Target, a DUF559 domain-containing protein from a Caulobacteraceae bacterium: MKPATKFEILWRSLGGCELKKEYQFAPKRKFRMDYYGETNGKRFCVELEGGIYVRGRHTRPSGFLRDMEKYNLAAQLGIFVFRIPSHNISAEWIVPILKGLK

Starting binder, a minibinder: QTEFEEDIAFLDLAKRNIRKRIDMALNSGDSDSPYFFVDLDNLKSLSKELTKLIKEEEKEFKKEKKKKKKKKKKQ

This is the structural model for those sequences.
Amino acid sequence: MKPATKFEILWRSLGGCELKKEYQFAPKRKFRMDYYGETNGKRFCVELEGGIYVRGRHTRPSGFLRDMEKYNLAAQLGIFVFRIPSHNISAEWIVPILKGLK
Amino acid sequence: QTEFEEDIAFLDLAKRNIRKRIDMALNSGDSDSPYFFVDLDNLKSLSKELTKLIKEEEKEFKKEKKKKKKKKKKQ
Repeated sequence: MKPATKFEILWRSLGGCELKKEYQFAPKRKFRMDYYGETNGKRFCVELEGGIYVRGRHTRPSGFLRDMEKYNLAAQLGIFVFRIPSHNISAEWIVPILKGLK
Repeated sequence: QTEFEEDIAFLDLAKRNIRKRIDMALNSGDSDSPYFFVDLDNLKSLSKELTKLIKEEEKEFKKEKKKKKKKKKKQ
């Protein structure tokens, strides 16, 4: 079963709010978040991080720098960024996010 | 296979989480809970979707078994 399908099922089963998929959070940049939501006056996104064991924690320098730009821009816009390893979609990773969004 | 068994176990866990949320909604009025306002129709709809996903996983497992049988002819 695909990591995205596992996340969506588990998120909903744990009482998570509605999410938008592949969300472009800044109109003049092509950055997309895997998931975006709004709850309790908070804007947030969830990223499913794949390939963490294939190329190490620091992949190519250009991809690493682009992630920095993306997440810094989200912070400037008041969007919380949560990241989950795609190989371990579990309550251990999701429940703390939900608690932080109360 | 192991992946199929893991996927079915995951879906079963998700269904148990839904039942737990239904029970909490019926027995608790805690206003600080993120689950306080989840209606039963929404939870029932999710349970139906999980049943559908289990059927889809079983279908894909049978399809993969057929591909395995075809590959045994490659020797």

All structures and binding outcomes here are computational estimates, and none has been measured.

## Mutant 1

Note re Phe10→Leu, Ser33→Thr and Glu57→Phe: together they leave predicted affinity for the target about as is. The edits fall in the binder's first helix, loop and second helix, respectively. Neither the starting binder nor the mutant settles into a reliable position on the target, so there are no contacts to compare. The starting binder remains the parent sequence.

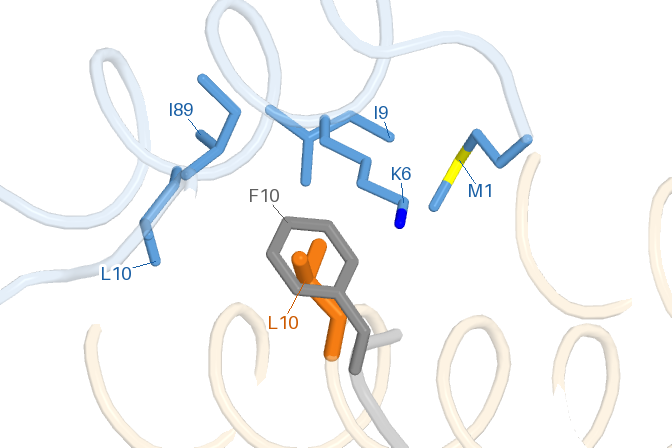
Binder Phe10→Leu with target Met1, Lys6, Ile9 and Leu10, showing the old side chain in gray, the new one in orange and target residues in blue. Only one of the repeated predictions is pictured each time, with dashes for its possible hydrogen bonds; the text counts only contacts that most of the models share.

## Mutant 2

It seems from the prediction that the Leu53→Met variant binds the target more strongly than the parent sequence. The complex now has a credible arrangement, with Met53, in the binder's second helix, resting against target Ile9. Methionine is hydrophobic like leucine but longer and more flexible, which may help it reach that side chain. The edit is carried forward.

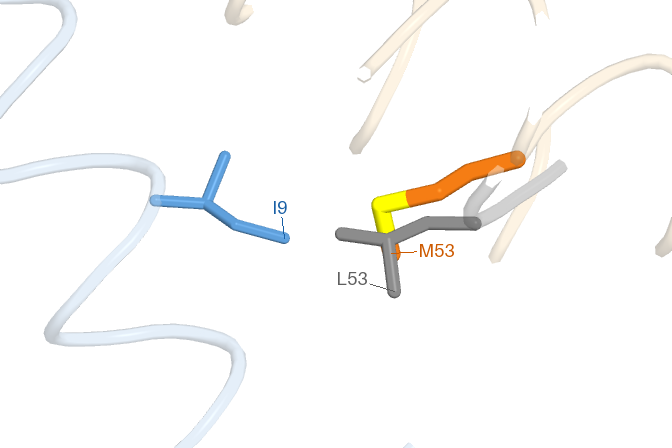
Binder Leu53→Met beside target Ile9.

## Mutant 3

The Asp7→Ser, Phe36→Met, Phe37→Met variant — drop; predicted to bind the target worse. In the parent sequence, Asp7 of the first helix lies against target Met1 and hydrogen-bonds to its backbone. In the binder's loop, Phe36 contacts target Lys102 and Phe37 contacts target Cys17. The mutant has no dependable docking position. Replacing flat rings with flexible chains may loosen the loop's fit, but the shorter side chain at position 7 could also contribute.

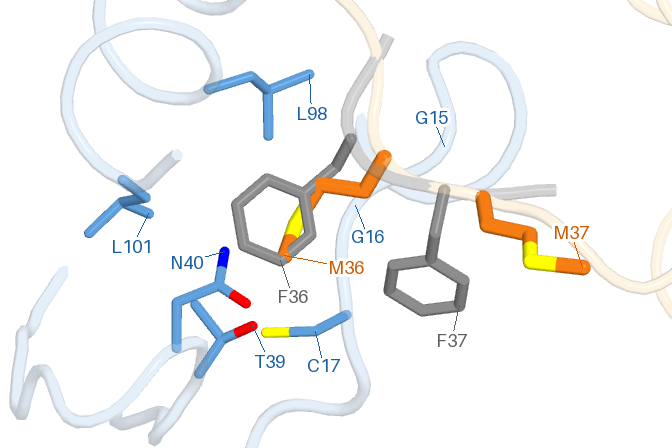
Binder Phe36→Met and Phe37→Met with target Gly15, Gly16, Cys17, Leu98 and Leu101.

## Mutant 4

Combining Ala14→Asp, Asp32→Asn and Leu50→Met in the binder strongly disfavors predicted binding to the target. Before the edits, Ala14 in the first helix grazes target Ile9 and Ser13, Asp32 in the loop brushes target Lys102, and Leu50 in the second helix leans on target Ile9. Afterward the model cannot place the binder with confidence. Ala14→Asp is the sharpest chemical change, although this mutant alone cannot assign blame. The parent sequence stays.

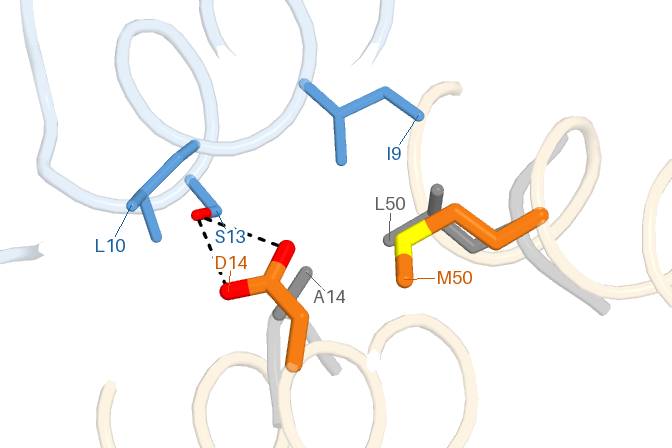
Binder Ala14→Asp and Leu50→Met with target Ile9, Leu10 and Ser13.

## Mutant 5

Here Ala14→Asp is examined alone. Predicted binding to the target is greatly diminished by it, and it is dropped. The light contact with target Ile9 and Ser13 gives way to an uncertain placement of the whole binder. This edit is therefore enough to produce a loss like that of mutant 4. Alanine probably fits a tight, partly hydrophobic space where a larger, charged group would shed water without finding a partner. Aspartate is also a poorer helix former.

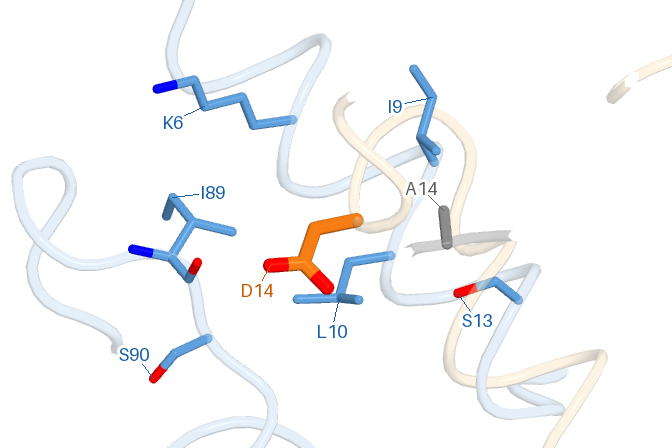
Binder Ala14→Asp, laid onto the parent sequence's pose, with target Ile9, Leu10 and Ser13.

## Mutant 6

Note re Phe10→Lys, Ile18→Asn and Tyr35→Glu: the set greatly weakens predicted affinity for the target. In the parent sequence's first helix, Phe10 nestles among target Met1, Lys6, Ile9 and Leu10, while Ile18 rests on target Ser13. Tyr35, in the loop, covers target Leu14. The mutant finds no convincing binding position. Trading three largely nonpolar side chains for polar or charged ones plausibly removes too much hydrophobic contact, though their shares cannot be separated. None is kept.

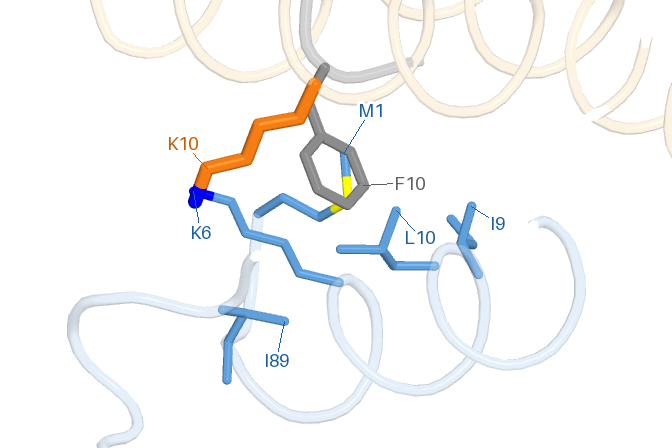
Binder Phe10→Lys, laid onto the parent sequence's pose, with target Met1, Lys6, Ile9 and Leu10.

## Mutant 7

It seems that the Phe10→Leu variant, as modelled, binds the target less strongly than the parent sequence. Leucine still touches target Lys6 and Leu10 but no longer reaches Met1 or Ile9. Elsewhere, binder Asp7 gains a salt bridge to target Lys6, and binder Leu46 loses contact with target Ser13. The patch appears to need the breadth of a ring as well as hydrophobicity. The same edit may have passed unnoticed in mutant 1 because there was no settled interface to disturb. Phe10 stays.

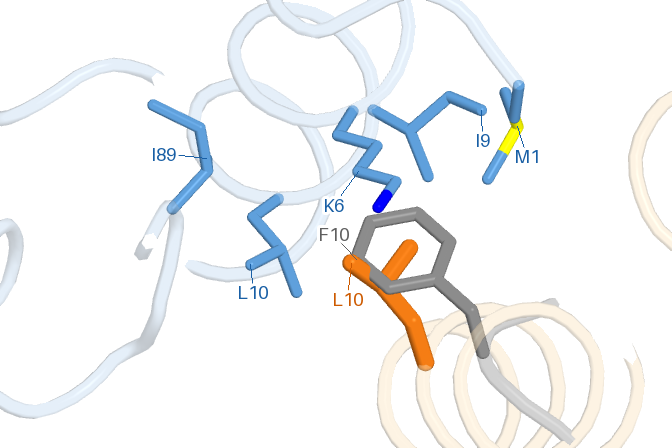
Binder Phe10→Leu with target Met1, Lys6, Ile9 and Leu10.

## Mutant 8

The Leu50→Ile variant — no gain, no loss in predicted binding. Both side chains sit against target Ile9 from the binder's second helix. They match in size and hydrophobicity, and this contact seems indifferent to where the chain branches. The parent sequence keeps Leu50.

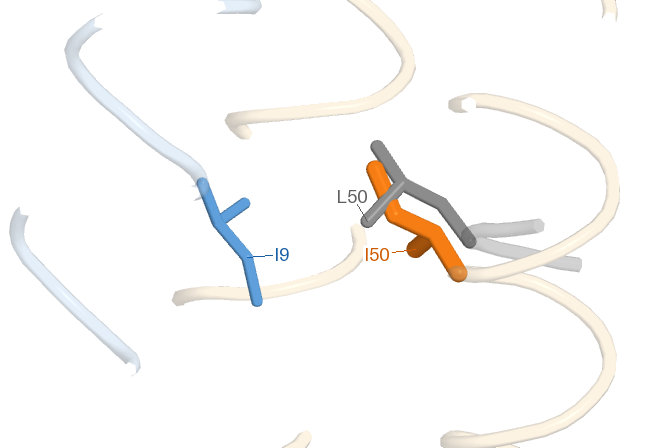
Binder Leu50→Ile beside target Ile9.

## Mutant 9

Leu11→Gln, Asp32→Ala and Leu46→Glu, made together in the binder, heavily disfavor computed binding to the target. In the parent sequence, Leu11 of the first helix contacts target Met1, Asp32 just reaches target Lys102, and Leu46 of the second helix lies across target Arg12 and Ser13. The mutant has no well-defined position. Glutamate might look like a partner for that arginine, but no such pairing is established. Losing both leucines' nonpolar surfaces is a plausible cause, with no single edit isolated. The set is discarded.

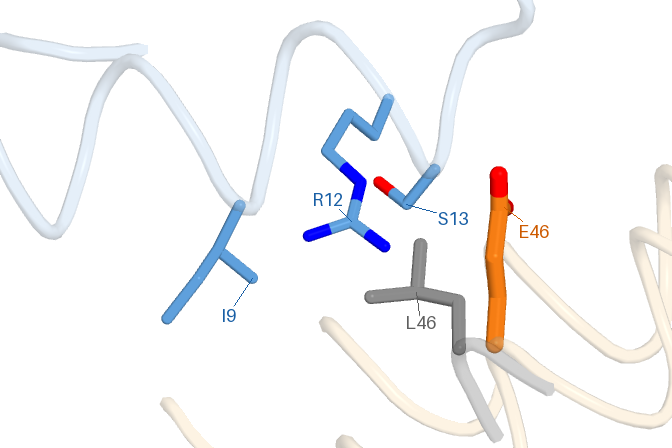
Binder Leu46→Glu, laid onto the parent sequence's pose, with target Ile9, Arg12 and Ser13.

## Mutant 10

Here Leu46→Trp is examined. Predicted binding to the target is greatly enhanced by it. Tryptophan keeps leucine's contacts with target Arg12 and Ser13, extends to Ile9 and adds a hydrogen bond to Ser13. Its broad indole ring carries an NH donor, which likely suits a helix face that mixes nonpolar surface with a hydroxyl.

Other contacts rearrange too. Binder Phe37 now reaches target Leu98 and Leu101, and binder Val38 meets target Gly15. Binder Glu49 loses its salt bridge to target Arg12, while binder Leu50 and Met53 no longer pack against target Ile9. One large anchor seems to outweigh these smaller contacts. This mutant becomes the parent sequence.

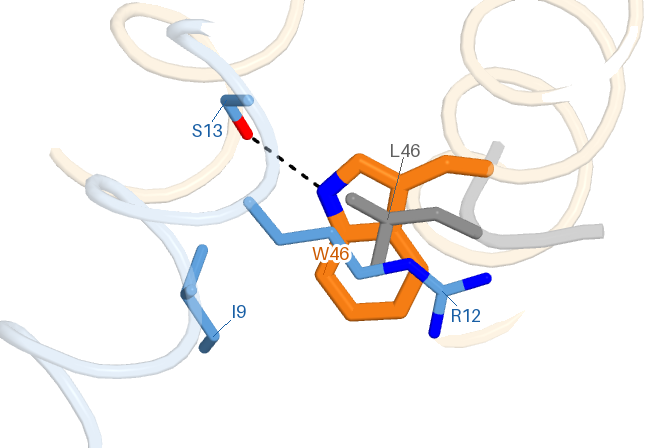
Binder Leu46→Trp with target Ile9, Arg12 and Ser13.

## Mutant 11

Note re Phe36→Tyr: it sharply weakens predicted affinity for the target. In the current parent sequence, this loop phenylalanine lies against target Leu98, Lys99 and Lys102, whereas tyrosine only skims Lys102. Its neighbor, binder Phe37, also loses a main-chain hydrogen bond to target Gly15 and its contacts with Gly16 and Cys17. The added hydroxyl may not fit where the ring sat, displacing the loop with it. Phe36 is retained.

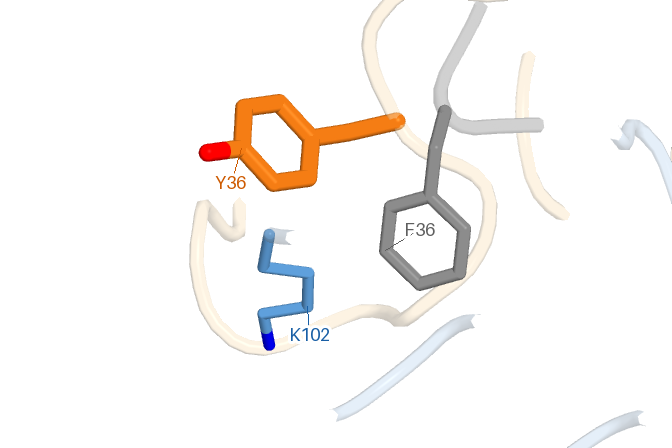
Binder Phe36→Tyr beside target Lys102, with the parent sequence laid onto the mutant's pose.

## Mutant 12

It seems that the Phe10→Leu variant, now with Trp46 present, binds the target far less strongly than the parent sequence in the prediction. Leucine holds target Lys6 and Ile9 but gives up Met1 and Leu10, and the binder shifts. Binder Glu3 gains a hydrogen bond to the backbone of target Met1, binder Asn17 gains one to target Ser13, and binder Leu13 meets target Leu10. However, binder Phe37 comes away from target Gly15, Gly16 and Cys17. The ring at position 10 probably helps position the whole binder, and it stays.

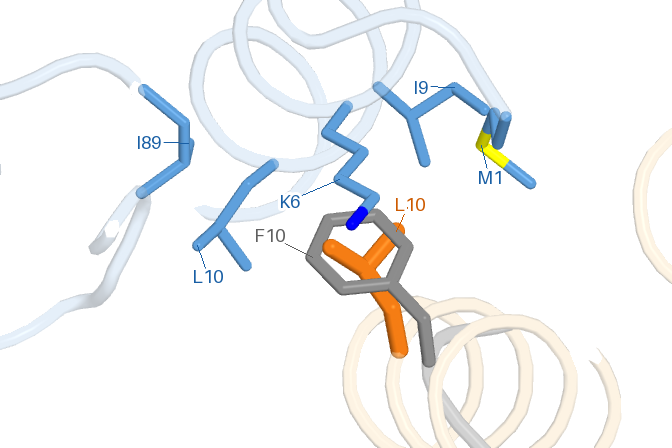
Binder Phe10→Leu with target Met1, Lys6, Ile9 and Leu10.

## Mutant 13

The Asn17→Ala, Ile18→Thr, Lys20→Glu variant — keeper; predicted to bind the target better. All three edits lie in the binder's first helix. Where Ile18 simply rested on target Ser13, Thr18 hydrogen-bonds to both its side chain and its backbone, and the two main chains also form a bond. Ala17 only grazes target Ser13 and Leu14, whereas Asn17 packed against Leu14. Position 20 has no lasting target contact either way, and binder Leu11 gains contact with target Ile9.

Threonine keeps a branched shape while adding a hydroxyl, making it an appealing explanation, but it is not tested alone. All three edits enter the parent sequence.

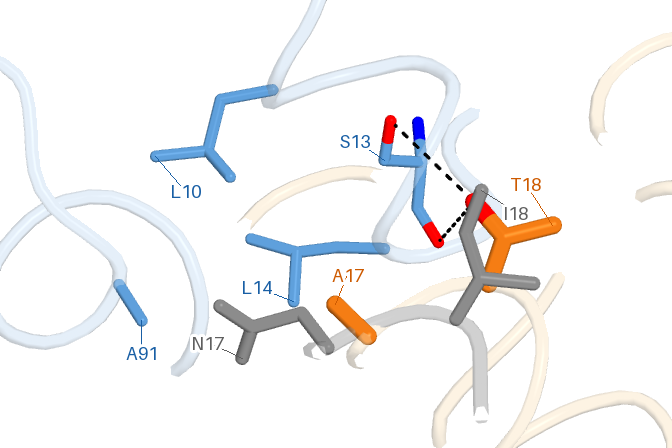
Binder Asn17→Ala and Ile18→Thr with target Leu10, Ser13 and Leu14.

## Mutant 14

Arg21→Tyr within the binder's first helix disfavors predicted binding to the target. Arginine lies along target Leu14 and hydrogen-bonds to its backbone, while tyrosine instead touches target Gly15. Binder Thr18 also loses its bonds to the backbone of target Ser13. A long, flexible donor probably suits the exposed carbonyls at the end of this target helix better than a rigid ring does. Arg21 stays.

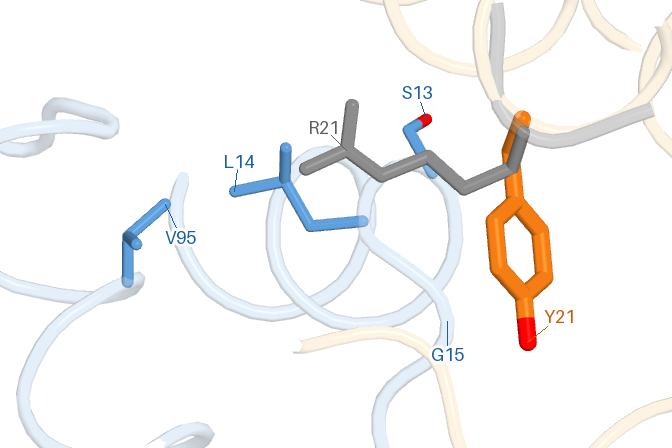
Binder Arg21→Tyr with target Ser13, Leu14 and Gly15.

## Mutant 15

Here Asp7→Asn is examined. Predicted binding to the target is essentially unaffected by it. Asparagine preserves both the packing against target Met1 and the hydrogen bond to its backbone, suggesting that the negative charge is dispensable. Added contacts of binder Ala17 with target Ser13 and binder Met53 with target Ile9 bring no clear benefit. The parent sequence is unchanged.

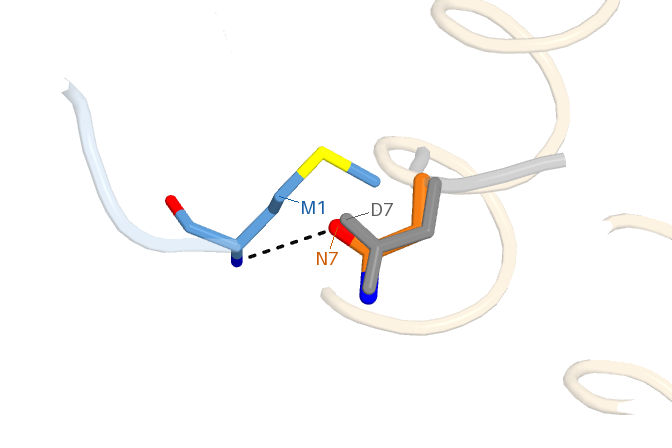
Binder Asp7→Asn beside target Met1.

## Mutant 16

Note re Phe10→Val, Thr18→Val and Phe37→Asp: the combination weakens predicted affinity for the target. Val10 retains target Met1, Lys6 and Leu10 but misses Ile9. Val18, lacking a hydroxyl, touches target Ser13 without hydrogen-bonding. Asp37 makes no lasting contact, whereas Phe37 bonded to target Gly15 and fitted among Gly16, Cys17, Thr39, Leu98, Leu101 and Lys102.

The binder shifts, its Leu11 leaving target Met1 and its Arg21 leaving target Leu14. New contacts, including a salt bridge from binder Asp7 to target Lys6, do not compensate. Any of the edits could contribute, and none is kept.

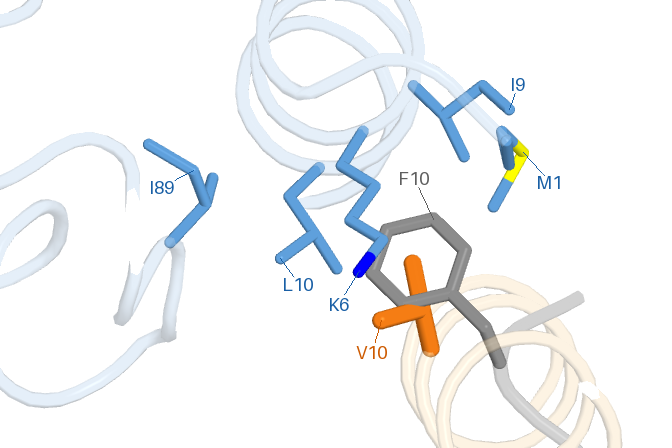
Binder Phe10→Val with target Met1, Lys6, Ile9 and Leu10.

## Mutant 17

It seems from the model that the Phe36→His, Phe37→Val, Met53→Phe variant binds the target much less strongly than the parent sequence. His36 touches target Gly16, in place of Phe36's backbone hydrogen bond to target Lys102. Val37 keeps none of Phe37's contacts, and position 53 only brushes target Ile9 before and after. Binder Thr18 loses its bonds to the backbone of target Ser13, and binder Leu11 leaves target Ile9. Binder Tyr35 gains contact with target Val95, and binder Asn42 bonds to target Arg12. The loop edits are the likelier cause, since valine is probably too short to fill the ring's place. The set is dropped.

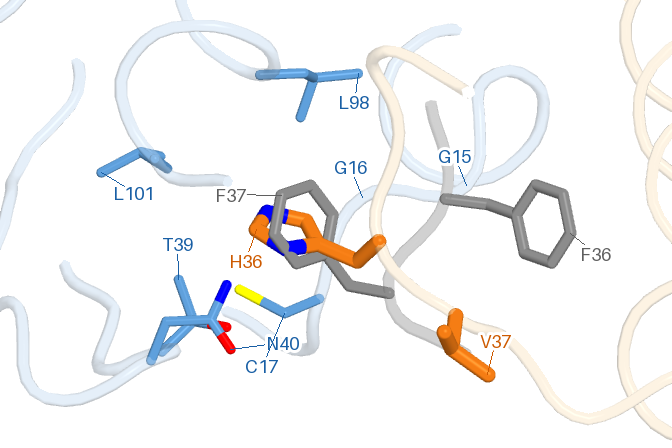
Binder Phe37→Val and Phe36→His with target Gly15, Gly16, Cys17, Leu98 and Leu101.

## Mutant 18

The Asp7→Asn, Ser33→Glu, Phe61→Leu variant — no gain, no loss in computed binding. Asn7 still touches target Met1, this time without the hydrogen bond. Glu33 in the loop gives up serine's faint contact with target Lys102, and position 61 in the second helix engages the target in neither form. Binder Tyr35 picks up target Leu98. These changes appear peripheral, and the parent sequence stands.

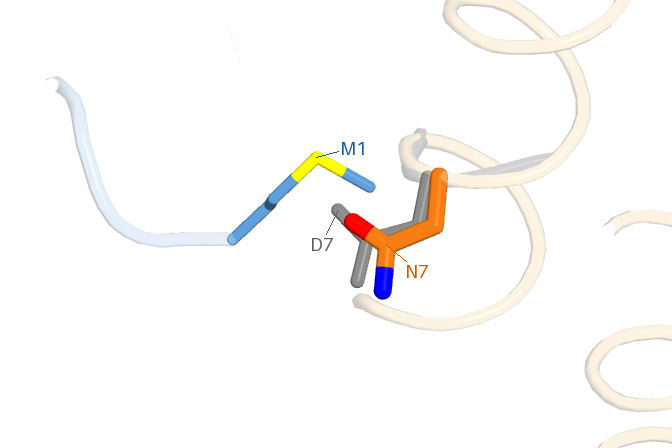
Binder Asp7→Asn beside target Met1.

## Final design

The best design is mutant 13, which carries Asn17→Ala, Ile18→Thr, Lys20→Glu, Leu46→Trp and Leu53→Met. It has a confidently modelled interface and is predicted to bind far better than the starting binder.

Final sequence: QTEFEEDIAFLDLAKRATRERIDMALNSGDSDSPYFFVDLDNLKSWSKELTKMIKEEEKEFKKEKKKKKKKKKKQ

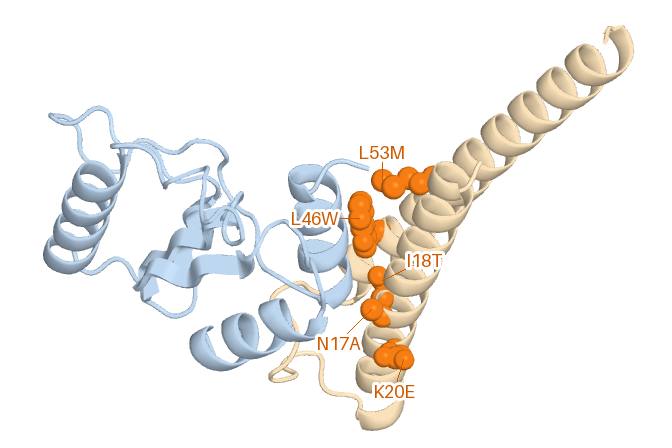
The whole final complex, with the target in pale blue, the binder in pale orange and side chains that differ from the start as orange spheres.

The predictions favor large aromatic anchors on the binder. Phe10 covers target Met1, Lys6, Ile9 and Leu10, helped by Leu11. Trp46 spans target Ile9, Arg12 and Ser13. Phe37 fits between the target's Gly15–Cys17 loop and its Leu98 and Leu101, flanked by binder Tyr35, Phe36 and Val38, although position 37 is only edited in combination.

Around the end of the target helix, the predictions favor hydrogen-bonding side chains: binder Thr18 at target Ser13, and binder Arg21 at the backbone of target Leu14. Binder position 7, beside target Met1, accepts aspartate or asparagine. Met53 helps establish a binding position but has little contact once Trp46 is present.

The predictions argue against shrinking Phe10, replacing Ala14 with aspartate, or putting tyrosine at position 21 or 36. Combinations that remove the loop's phenylalanines or turn interface hydrophobes polar are also disfavored.